Designing an antibody against a small sulfur carrier protein

How can an antibody grip a surface that mixes greasy side chains with charges and exposed backbone? Covering nonpolar groups is usually favorable, but a polar group stripped of its water needs a new partner. That is the problem posed by this site on the molybdopterin synthase sulfur carrier subunit from unclassified Euryarchaeota.

Target sequence: MGDAVKAWKISILAFGPLREHIGKEKIELSIVTKTTVMDVIKQFNLEKWVELGLKAAIDGNICSLNSILHDGAEIALLPPVSGG

Starting antibody Fv: VH: EVQLQESGPSLVKPSQTLSLTCSVTGDSVTSGRRSWIRKFPGNKLEYMGYISPDGSTYYHPSLKSRISITRDTSKNQYYLQLNSVTTEDTATYYCARGGFEYWGQGTSVTVSS VL: DIVLTQSPATLSVTPGDSVSLSCRASQSVFLLLHWYQQKSHESPRLLIKYATVRLSGIPSRFSGSGSGTDFTLSINSVETEDFGMYFCQQSMSQNKTFGGGTKLEIK

Computed backbone of the complex, before any changes:
């Protein structure tokens, strides 16, 4: 019997049109270690929003989309603002 | 349940180093960002800095020359050192986690000769 | 630093009144604006994160609105336990800042 790799759990908060795209305001997701914010964005097919200036926060703090997540992290996906 | 508790001296003389401890129970001190925040007389809150899960630190620019935030994972504690204190460092000091959803109860520190 | 200006400094009301507290940022903080309550001899309590998201256990009479530079905390039908200080805080920059606070007091 082998030990399974422990899956991390995260939550995702989505706002405005991102909430409509995902269909929920809050989602729980299982991830593996070294998962980035960008990996989550790709999983939900939100890449076009990155081109438009999507911002993200981890645990209330603005972050790079390349930031690595941690177990229990809360990601906020923030819609772009006109003119950046 | 997650709990944070500040401890340390309530009175420190000018020019000395203020040293405070945050004792963490209910989770690991390496789980999430660990911050220090202080409240001055007159209700002004100042973010002092943090230590991240990976051990990296950030310090408020006005404190950068005097502040150190460290941790001891074996004791599940993290620490504030503030060097060369003056009476303007008199405040209530709080430890806080993450996006500040958890706060310690605060410890009052007076800097006086 | 991003300056947060809260108004009014003091708001005197009777329980049952509805109130709005203002926080204005010196530059855009998007939705990275958070609201705290601090009662006498207590630690701050996070009420609202990301301008509009109420934390679990916070009564529904509290709500937040705004984005960019102008933000409002609303309390519908103030209760006696609501009196105290209210602070806004931004996390758009690493150098997080707090507003100067609004004191909500009984008339």
């Amino acid at each position: 019997m082998g030990d399974a790799v422990k899956a991390w759990k995260i939550s995702i908060l989505a706002f405005g049109p991102l909430r409509e795209h995902i269909g929920k305001e809050k989602i729980e997701l299982s991830i593996v270690t070294k998962t980035t914010v960008m990996d989550v964005i790709k999983q939900f097919n939100l890449e076009k929003w990155v081109e438009l200036g999507l911002k993200a926060a981890i645990d209330g703090n603005i972050c790079s989309l390349n930031s690595i997540l941690h177990d229990g992290a809360e990601i906020a996906l923030l819609p772009p603002v006109s003119g950046g | 349940e997650v709990q944070l508790q500040e401890s340390g001296p309530s009175l420190v003389k000018p020019s000395q180093t203020l040293s405070l401890t945050c004792s963490v129970t209910g989770d690991s001190v390496t789980s999430g960002r660990r911050s220090w925040i202080r409240k001055f007389p007159g209700n002004k809150l100042e973010y002092m800095g943090y230590i991240s899960p990976d051990g990296s630190t950030y310090y408020h620019p006005s404190l950068k020359s005097r502040i150190s935030i460290t941790r001891d994972t074996s004791k599940n504690q993290y620490y504030l050192q503030l060097n060369s204190v003056t009476t303007e460092d008199t405040a209530t000091y709080y430890c806080a986690r993450g996006g500040f959803e958890y706060w310690g109860q605060g410890t009052s520190v007076t800097v006086s000769s | 630093d991003i300056v947060l200006t809260q108004s009014p400094a003091t708001l005197s009301v009777t329980p049952g009144d509805s109130v709005s507290l203002s926080c204005r940022a010196s530059q855009s903080v998007f939705l990275l604006l958070h609201w705290y309550q601090q009662k006498s001899h207590e630690s701050p309590r996070l009420l609202i994160k990301y301008a509009t998201v109420r934390l679990s256990g916070i009564p529904s009479r509290f709500s937040g609105s705004g984005s960019g530079t102008d933000f409002t905390l609303s309390i519908n039908s103030v209760e006696t336990e609501d009196f105290g200080m209210y602070f806004c805080q931004q996390s758009m920059s690493q150098n997080k800042t707090f507003g100067g606070g609004t004191k909500l007091e009984i008339k």

The site spans target strands bearing Leu13, Phe15, Lys55, Glu74 and Leu78, and loops that include Asp59 to Ile62, His70 and Val81. Residues are numbered sequentially along each chain, not by an antibody convention. Every structure and outcome here is a computational prediction, with nothing measured in an assay. Each round began from the best design so far and was compared with it.

Round 1. Light-chain Ser93→Thr changed a CDR-L3 residue with no steady target contact. The calculation showed no real preference, and serine stayed. Threonine only grazed the target's Ile62, while heavy-chain Gly98 gained a backbone hydrogen bond to the target's Asn61.

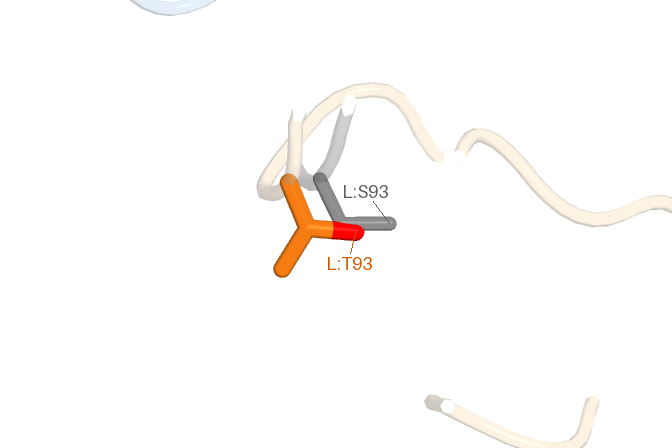
Light-chain Ser93→Thr, with no target residue near enough to draw; close-ups show old side chains in gray, new ones in orange and target residues in blue. These views use one predicted model apiece and draw its polar contacts as dashes; the text counts only contacts that most of the models share.

Round 2. In CDR-L2, light-chain Thr52→Trp replaced a side chain that brushed the target's Phe15. The mutant underperformed in silico and was dropped. Tryptophan did pack against Phe15, normally an agreeable aromatic pairing, so the contacts leave the loss unexplained.

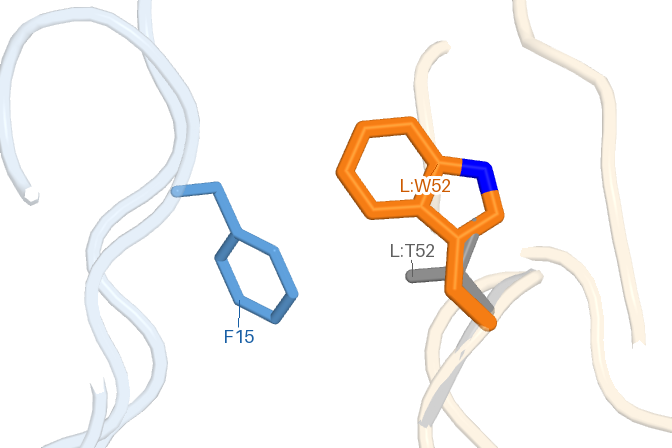
Light-chain Thr52→Trp beside the target's Phe15.

Round 3. Heavy-chain Gly98→Asp put an acid in CDR-H3, where glycine lay in faint contact with the target's Asp59 and Asn61. It was predicted to be tolerated, without benefit, and was not kept. Aspartate hydrogen-bonded to Asn61, perhaps just repaying the cost of shedding water near another acid.

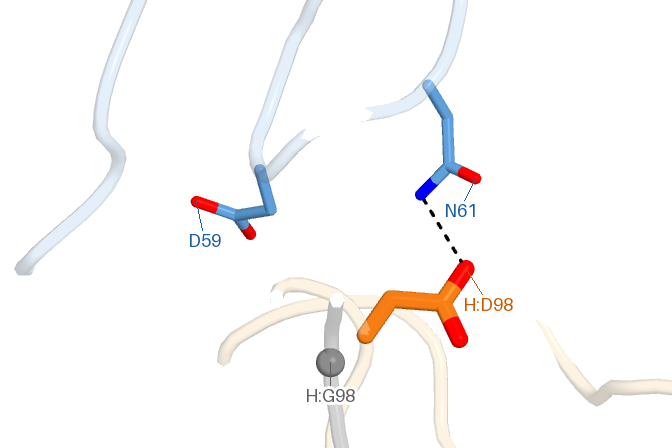
Heavy-chain Gly98→Asp with the target's Asp59 and Asn61.

Round 4. Light-chain Tyr50→Gln altered a CDR-L2 residue that rested against the target's Leu13, Phe15, Ala57, Gly60 and Ala76 and hydrogen-bonded to the Gly60 backbone. The calculation strongly disfavored it, so tyrosine remained. No reliable bound arrangement emerged. Glutamine can form hydrogen bonds, but probably cannot cover this nonpolar patch as a ring does.

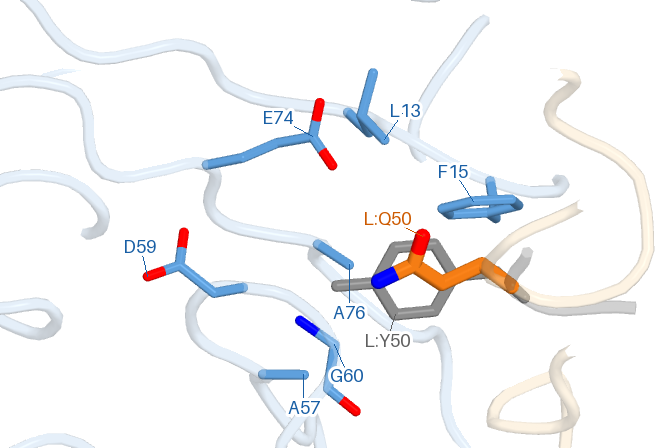
Light-chain Tyr50→Gln amid target residues including Leu13, Phe15, Gly60 and Ala76.

Round 5. Heavy-chain Gly99→Asp changed a CDR-H3 residue whose backbone hydrogen-bonded to that of the target's Asp59. By the model, binding was about as likely as before, and glycine was retained. Aspartate packed against Asp59 in place of that bond. Heavy-chain Gly98 gained a backbone bond to the target's Asn61 while heavy-chain Arg33 lost its packing there, suggesting an even trade.

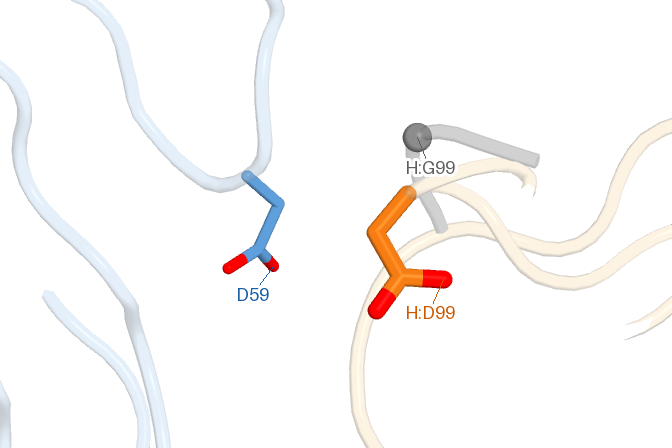
Heavy-chain Gly99→Asp next to the target's Asp59.

Round 6. Light-chain Lys49→Ser replaced a framework lysine that formed a salt bridge with the target's Glu74. This was predicted to be severely damaging and was discarded. The model could not place the antibody with confidence. Serine has neither the reach nor the charge for that bridge, which likely helps position the binder.

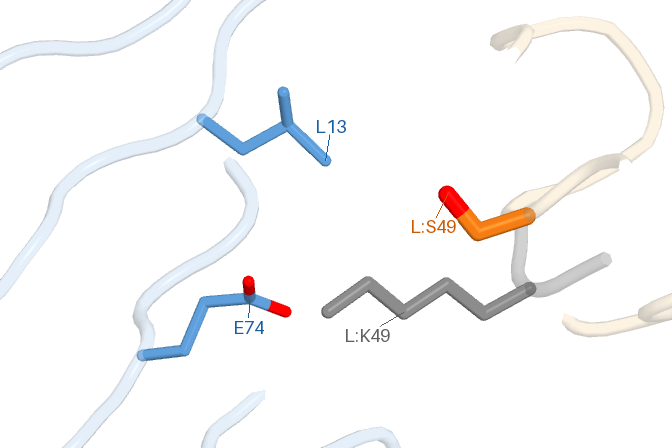
Light-chain Lys49→Ser with the target's Leu13 and Glu74.

Round 7. Light-chain Val53→Arg lengthened a CDR-L2 side chain that leaned on the target's Phe15. The two designs performed about equally in silico, so valine stayed. Arginine packed against the target's Leu13 and Phe15, hydrogen-bonded to the Ala14 backbone and formed a salt bridge with Glu25. Immobilizing and desolvating a long, charged side chain may have cancelled those gains.

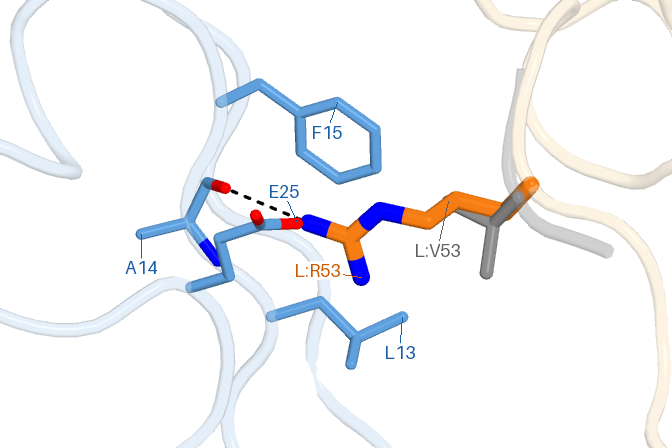
Light-chain Val53→Arg with the target's Leu13, Ala14, Phe15 and Glu25.

Round 8. Heavy-chain Gly98→Thr came together with light-chain Leu32→Arg. The glycine had skimmed the target's Asp59 and Asn61, and the CDR-L1 leucine had nestled against Ile62 and Leu78. The pair was far less likely to bind, by the model, and neither was kept. No dependable complex was predicted. A charge forced between greasy side chains is a plausible cause, though threonine's part cannot be separated.

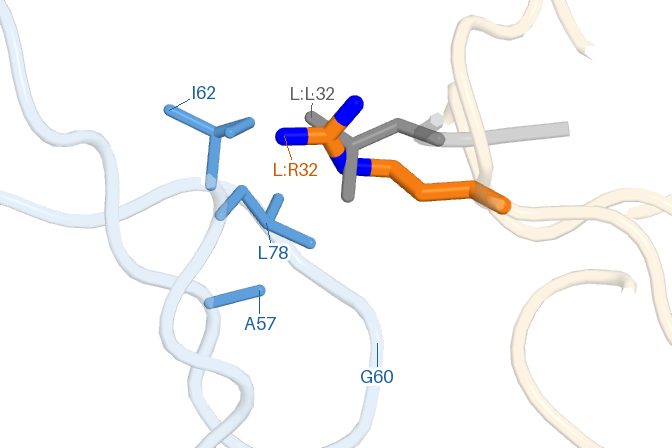
Light-chain Leu32→Arg among the target's Ala57, Gly60, Ile62 and Leu78.

Round 9. Heavy-chain Pro53→Leu, in CDR-H2, was paired with light-chain Phe30→Asn, in CDR-L1. Proline had no consistent target contact, while phenylalanine lay against the target's Lys55 and Val81. The calculation favored the pair, which became the best design so far. Leucine reached the target's His70, and asparagine packed against Leu78 and Val81 and hydrogen-bonded to the Pro79 backbone. Either the added nonpolar contact or the amide's bond could have helped; neither was tested alone.

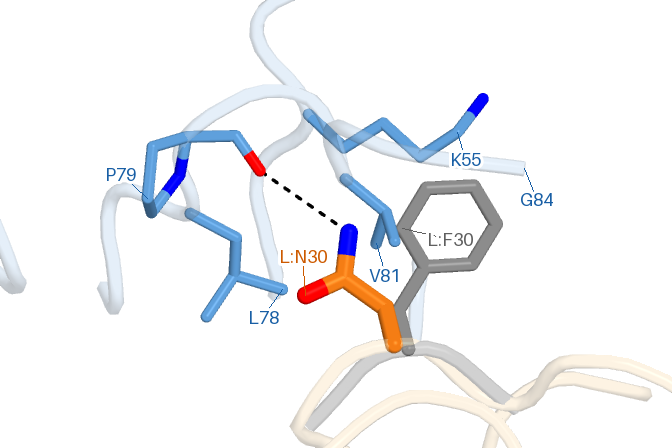
Light-chain Phe30→Asn with the target's Lys55, Leu78, Pro79 and Val81.

Round 10. Light-chain Asn30→Asp and Met92→Phe changed that new asparagine, with its Leu78, Val81 and Pro79 contacts, and a CDR-L3 methionine lying against the target's Lys55. Together they underperformed in silico and were set aside. Aspartate swapped the asparagine's contacts for a salt bridge to Lys55, phenylalanine only grazed Lys55 and Ile62, and light-chain Lys96 gained packing against the target's Asn61. Aspartate cannot donate a hydrogen bond to a backbone carbonyl, and a rigid ring adapts less readily than methionine, so either might be responsible.

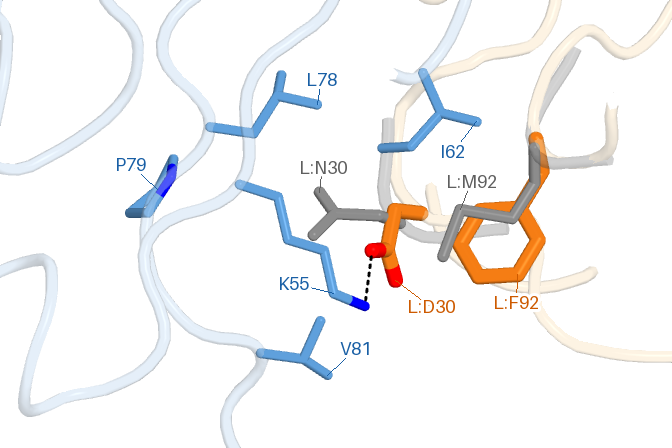
Light-chain Asn30→Asp and Met92→Phe with the target's Lys55, Ile62, Leu78, Pro79 and Val81.

Round 11. Light-chain Lys96→Leu replaced a CDR-L3 residue that hydrogen-bonded to the target's Asn61. It was predicted to be advantageous and was carried forward. Leucine hardly touched Asn61, and heavy-chain Arg33 lost its hydrogen bond there too. However, light-chain His34 gained a bond to the target's Gly60 backbone, and light-chain Ser91 packed against Asn61. Removing a charge that is costly to bury may have let this target loop settle in better.

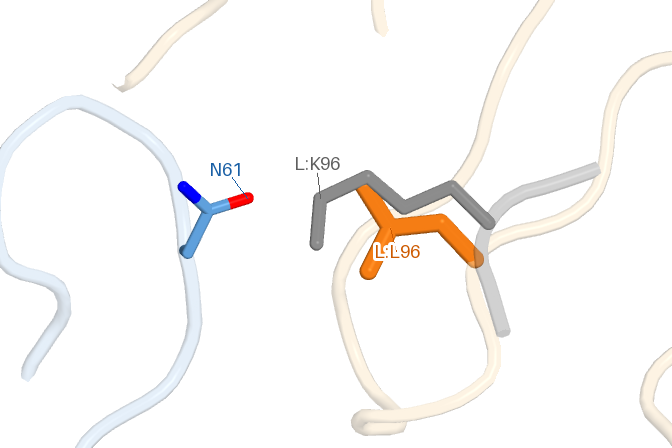
Light-chain Lys96→Leu near the target's Asn61.

Round 12. Light-chain Ser93→Thr was tried again, with the serine now brushing the target's Ile62. The calculation was indifferent, and serine remained. Threonine made the same faint contact, suggesting that its extra methyl group found little to cover.

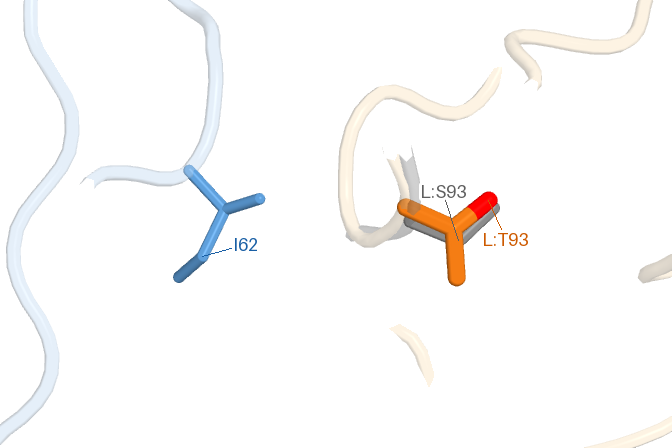
Light-chain Ser93→Thr beside the target's Ile62.

Round 13. Heavy-chain Gly32→Tyr added a ring in CDR-H1, where glycine made only glancing contact with the target's Asp59 and His70. The mutant outperformed the best design so far in silico and took its place. Tyrosine packed against both residues and hydrogen-bonded to the target's Gly72 backbone, while heavy-chain Ser31 gained a backbone bond to His70. The ring probably filled vacant space while finding a polar partner.

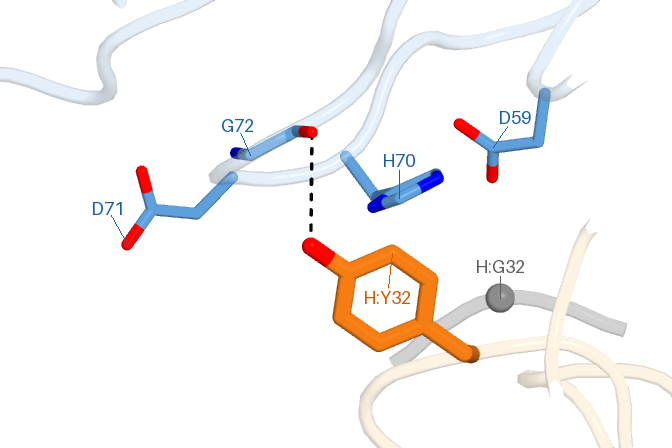
Heavy-chain Gly32→Tyr with the target's Asp59, His70, Asp71 and Gly72.

Round 14. Light-chain Tyr50→Asn revisited the tyrosine, which now covered the target's Leu13, Phe15, Gly60 and Ala76 and hydrogen-bonded to Glu74 and the Gly60 backbone. The result was less likely to bind, by the model, and was rejected. Asparagine kept only the Phe15 contact, though light-chain Leu32 picked up the target's Ala57. As with glutamine, an amide seemed a poor substitute for the broad ring.

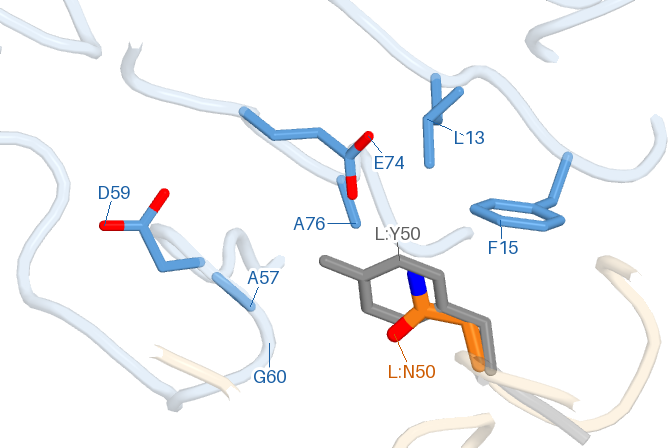
Light-chain Tyr50→Asn amid target residues including Leu13, Phe15, Gly60 and Glu74.

Round 15. Light-chain Thr52→Ala trimmed the residue that lightly touched the target's Phe15. This was predicted to be tolerated but no improvement, so threonine stayed. Alanine made no steady contact, implying that the original touch contributed little.

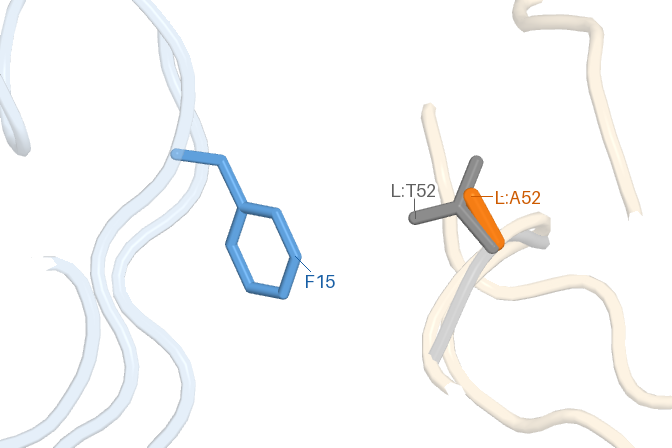
Light-chain Thr52→Ala near the target's Phe15.

Round 16. Light-chain Tyr50→Thr was combined with light-chain Ser91→Arg. The tyrosine held the contacts described in round 14, and the CDR-L3 serine packed against the target's Asn61 and hydrogen-bonded to the Gly60 and Ile62 backbones. The calculation heavily disfavored the pair, and both were dropped. Threonine retained only Phe15. Arginine kept the Asn61 and Ile62 contacts, packed against Gly60 and bonded to the Asp59 backbone instead. Light-chain Leu32 and His34 gained some packing, but heavy-chain Gly99 and light-chain Asn30 lost their bonds to the target's backbone. Losing the ring probably hurt again, while arginine's share is unknown.

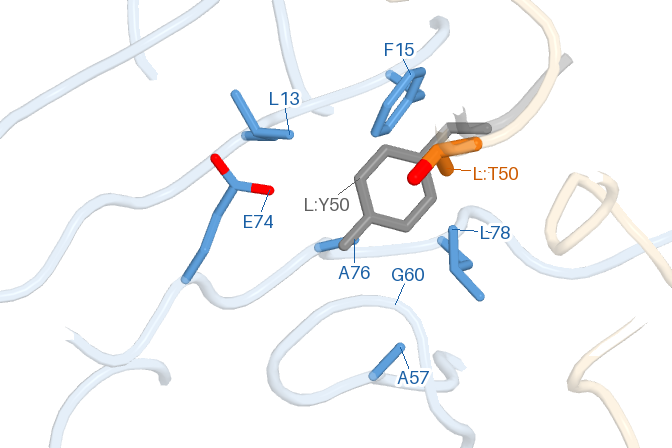
Light-chain Tyr50→Thr amid target residues including Leu13, Phe15, Gly60 and Ala76.

Round 17. Heavy-chain Arg33→Leu changed a CDR-H1 residue that packed against the target's Asn61. It was predicted to be damaging, and arginine was kept. Leucine scarcely reached Asn61, and light-chain His34 lost its bond to the target's Gly60 backbone. Arginine's length may help hold that target loop in place.

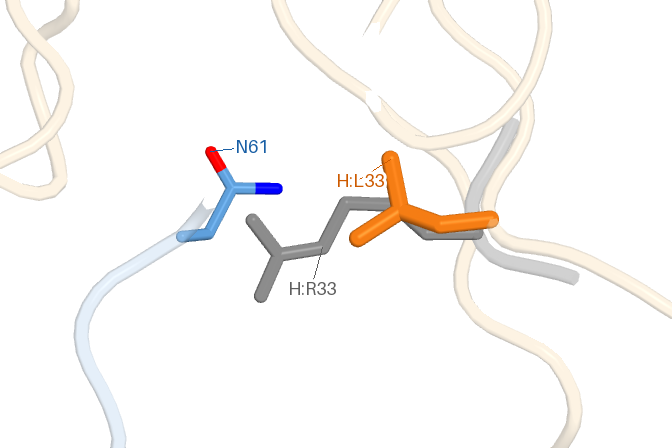
Heavy-chain Arg33→Leu beside the target's Asn61.

The best design overall came from round 13, carrying heavy-chain Gly32→Tyr and Pro53→Leu with light-chain Phe30→Asn and Lys96→Leu. By the model, it was far more likely to bind than the starting antibody, and its interface was predicted with confidence.

Final design: VH: EVQLQESGPSLVKPSQTLSLTCSVTGDSVTSYRRSWIRKFPGNKLEYMGYISLDGSTYYHPSLKSRISITRDTSKNQYYLQLNSVTTEDTATYYCARGGFEYWGQGTSVTVSS VL: DIVLTQSPATLSVTPGDSVSLSCRASQSVNLLLHWYQQKSHESPRLLIKYATVRLSGIPSRFSGSGSGTDFTLSINSVETEDFGMYFCQQSMSQNLTFGGGTKLEIK

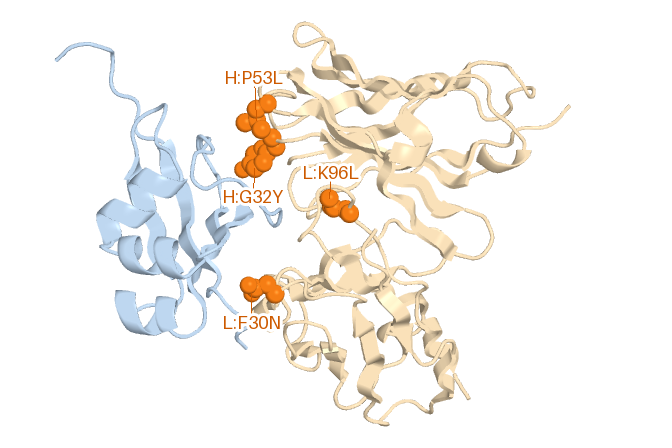
The whole final complex, with the target in pale blue, the antibody in pale orange and side chains that differ from the start as orange spheres.

So what does this target want? The predictions favor an aromatic ring with a hydroxyl at light-chain 50, covering the target's Leu13, Phe15 and Ala76, and a long positive side chain at light-chain 49 facing Glu74. Light-chain Leu31 and Leu32 supply nonpolar cover for the target's Phe15, Ile62 and Leu78. Around the target's Asp59 to Ile62 loop, the favored design bonds to the backbone through light-chain His34 and Ser91 and heavy-chain Gly99, with long Arg33 on the heavy chain and uncharged Leu96 on the light chain. At the target's His70, the predictions favor heavy-chain Tyr32. Heavy-chain Leu53, also against His70, and light-chain Asn30, bonded to the Pro79 backbone, were favored as a pair.

The calculations argue against shrinking light-chain Tyr50 or Lys49, swapping heavy-chain Arg33 for leucine, or putting tryptophan at light-chain 52. Arginine at light-chain 32 or 91 and aspartate at light-chain 30 are suspect, though each was tried only alongside another mutation. Extra contacts alone, even new salt bridges, did not guarantee better predicted binding.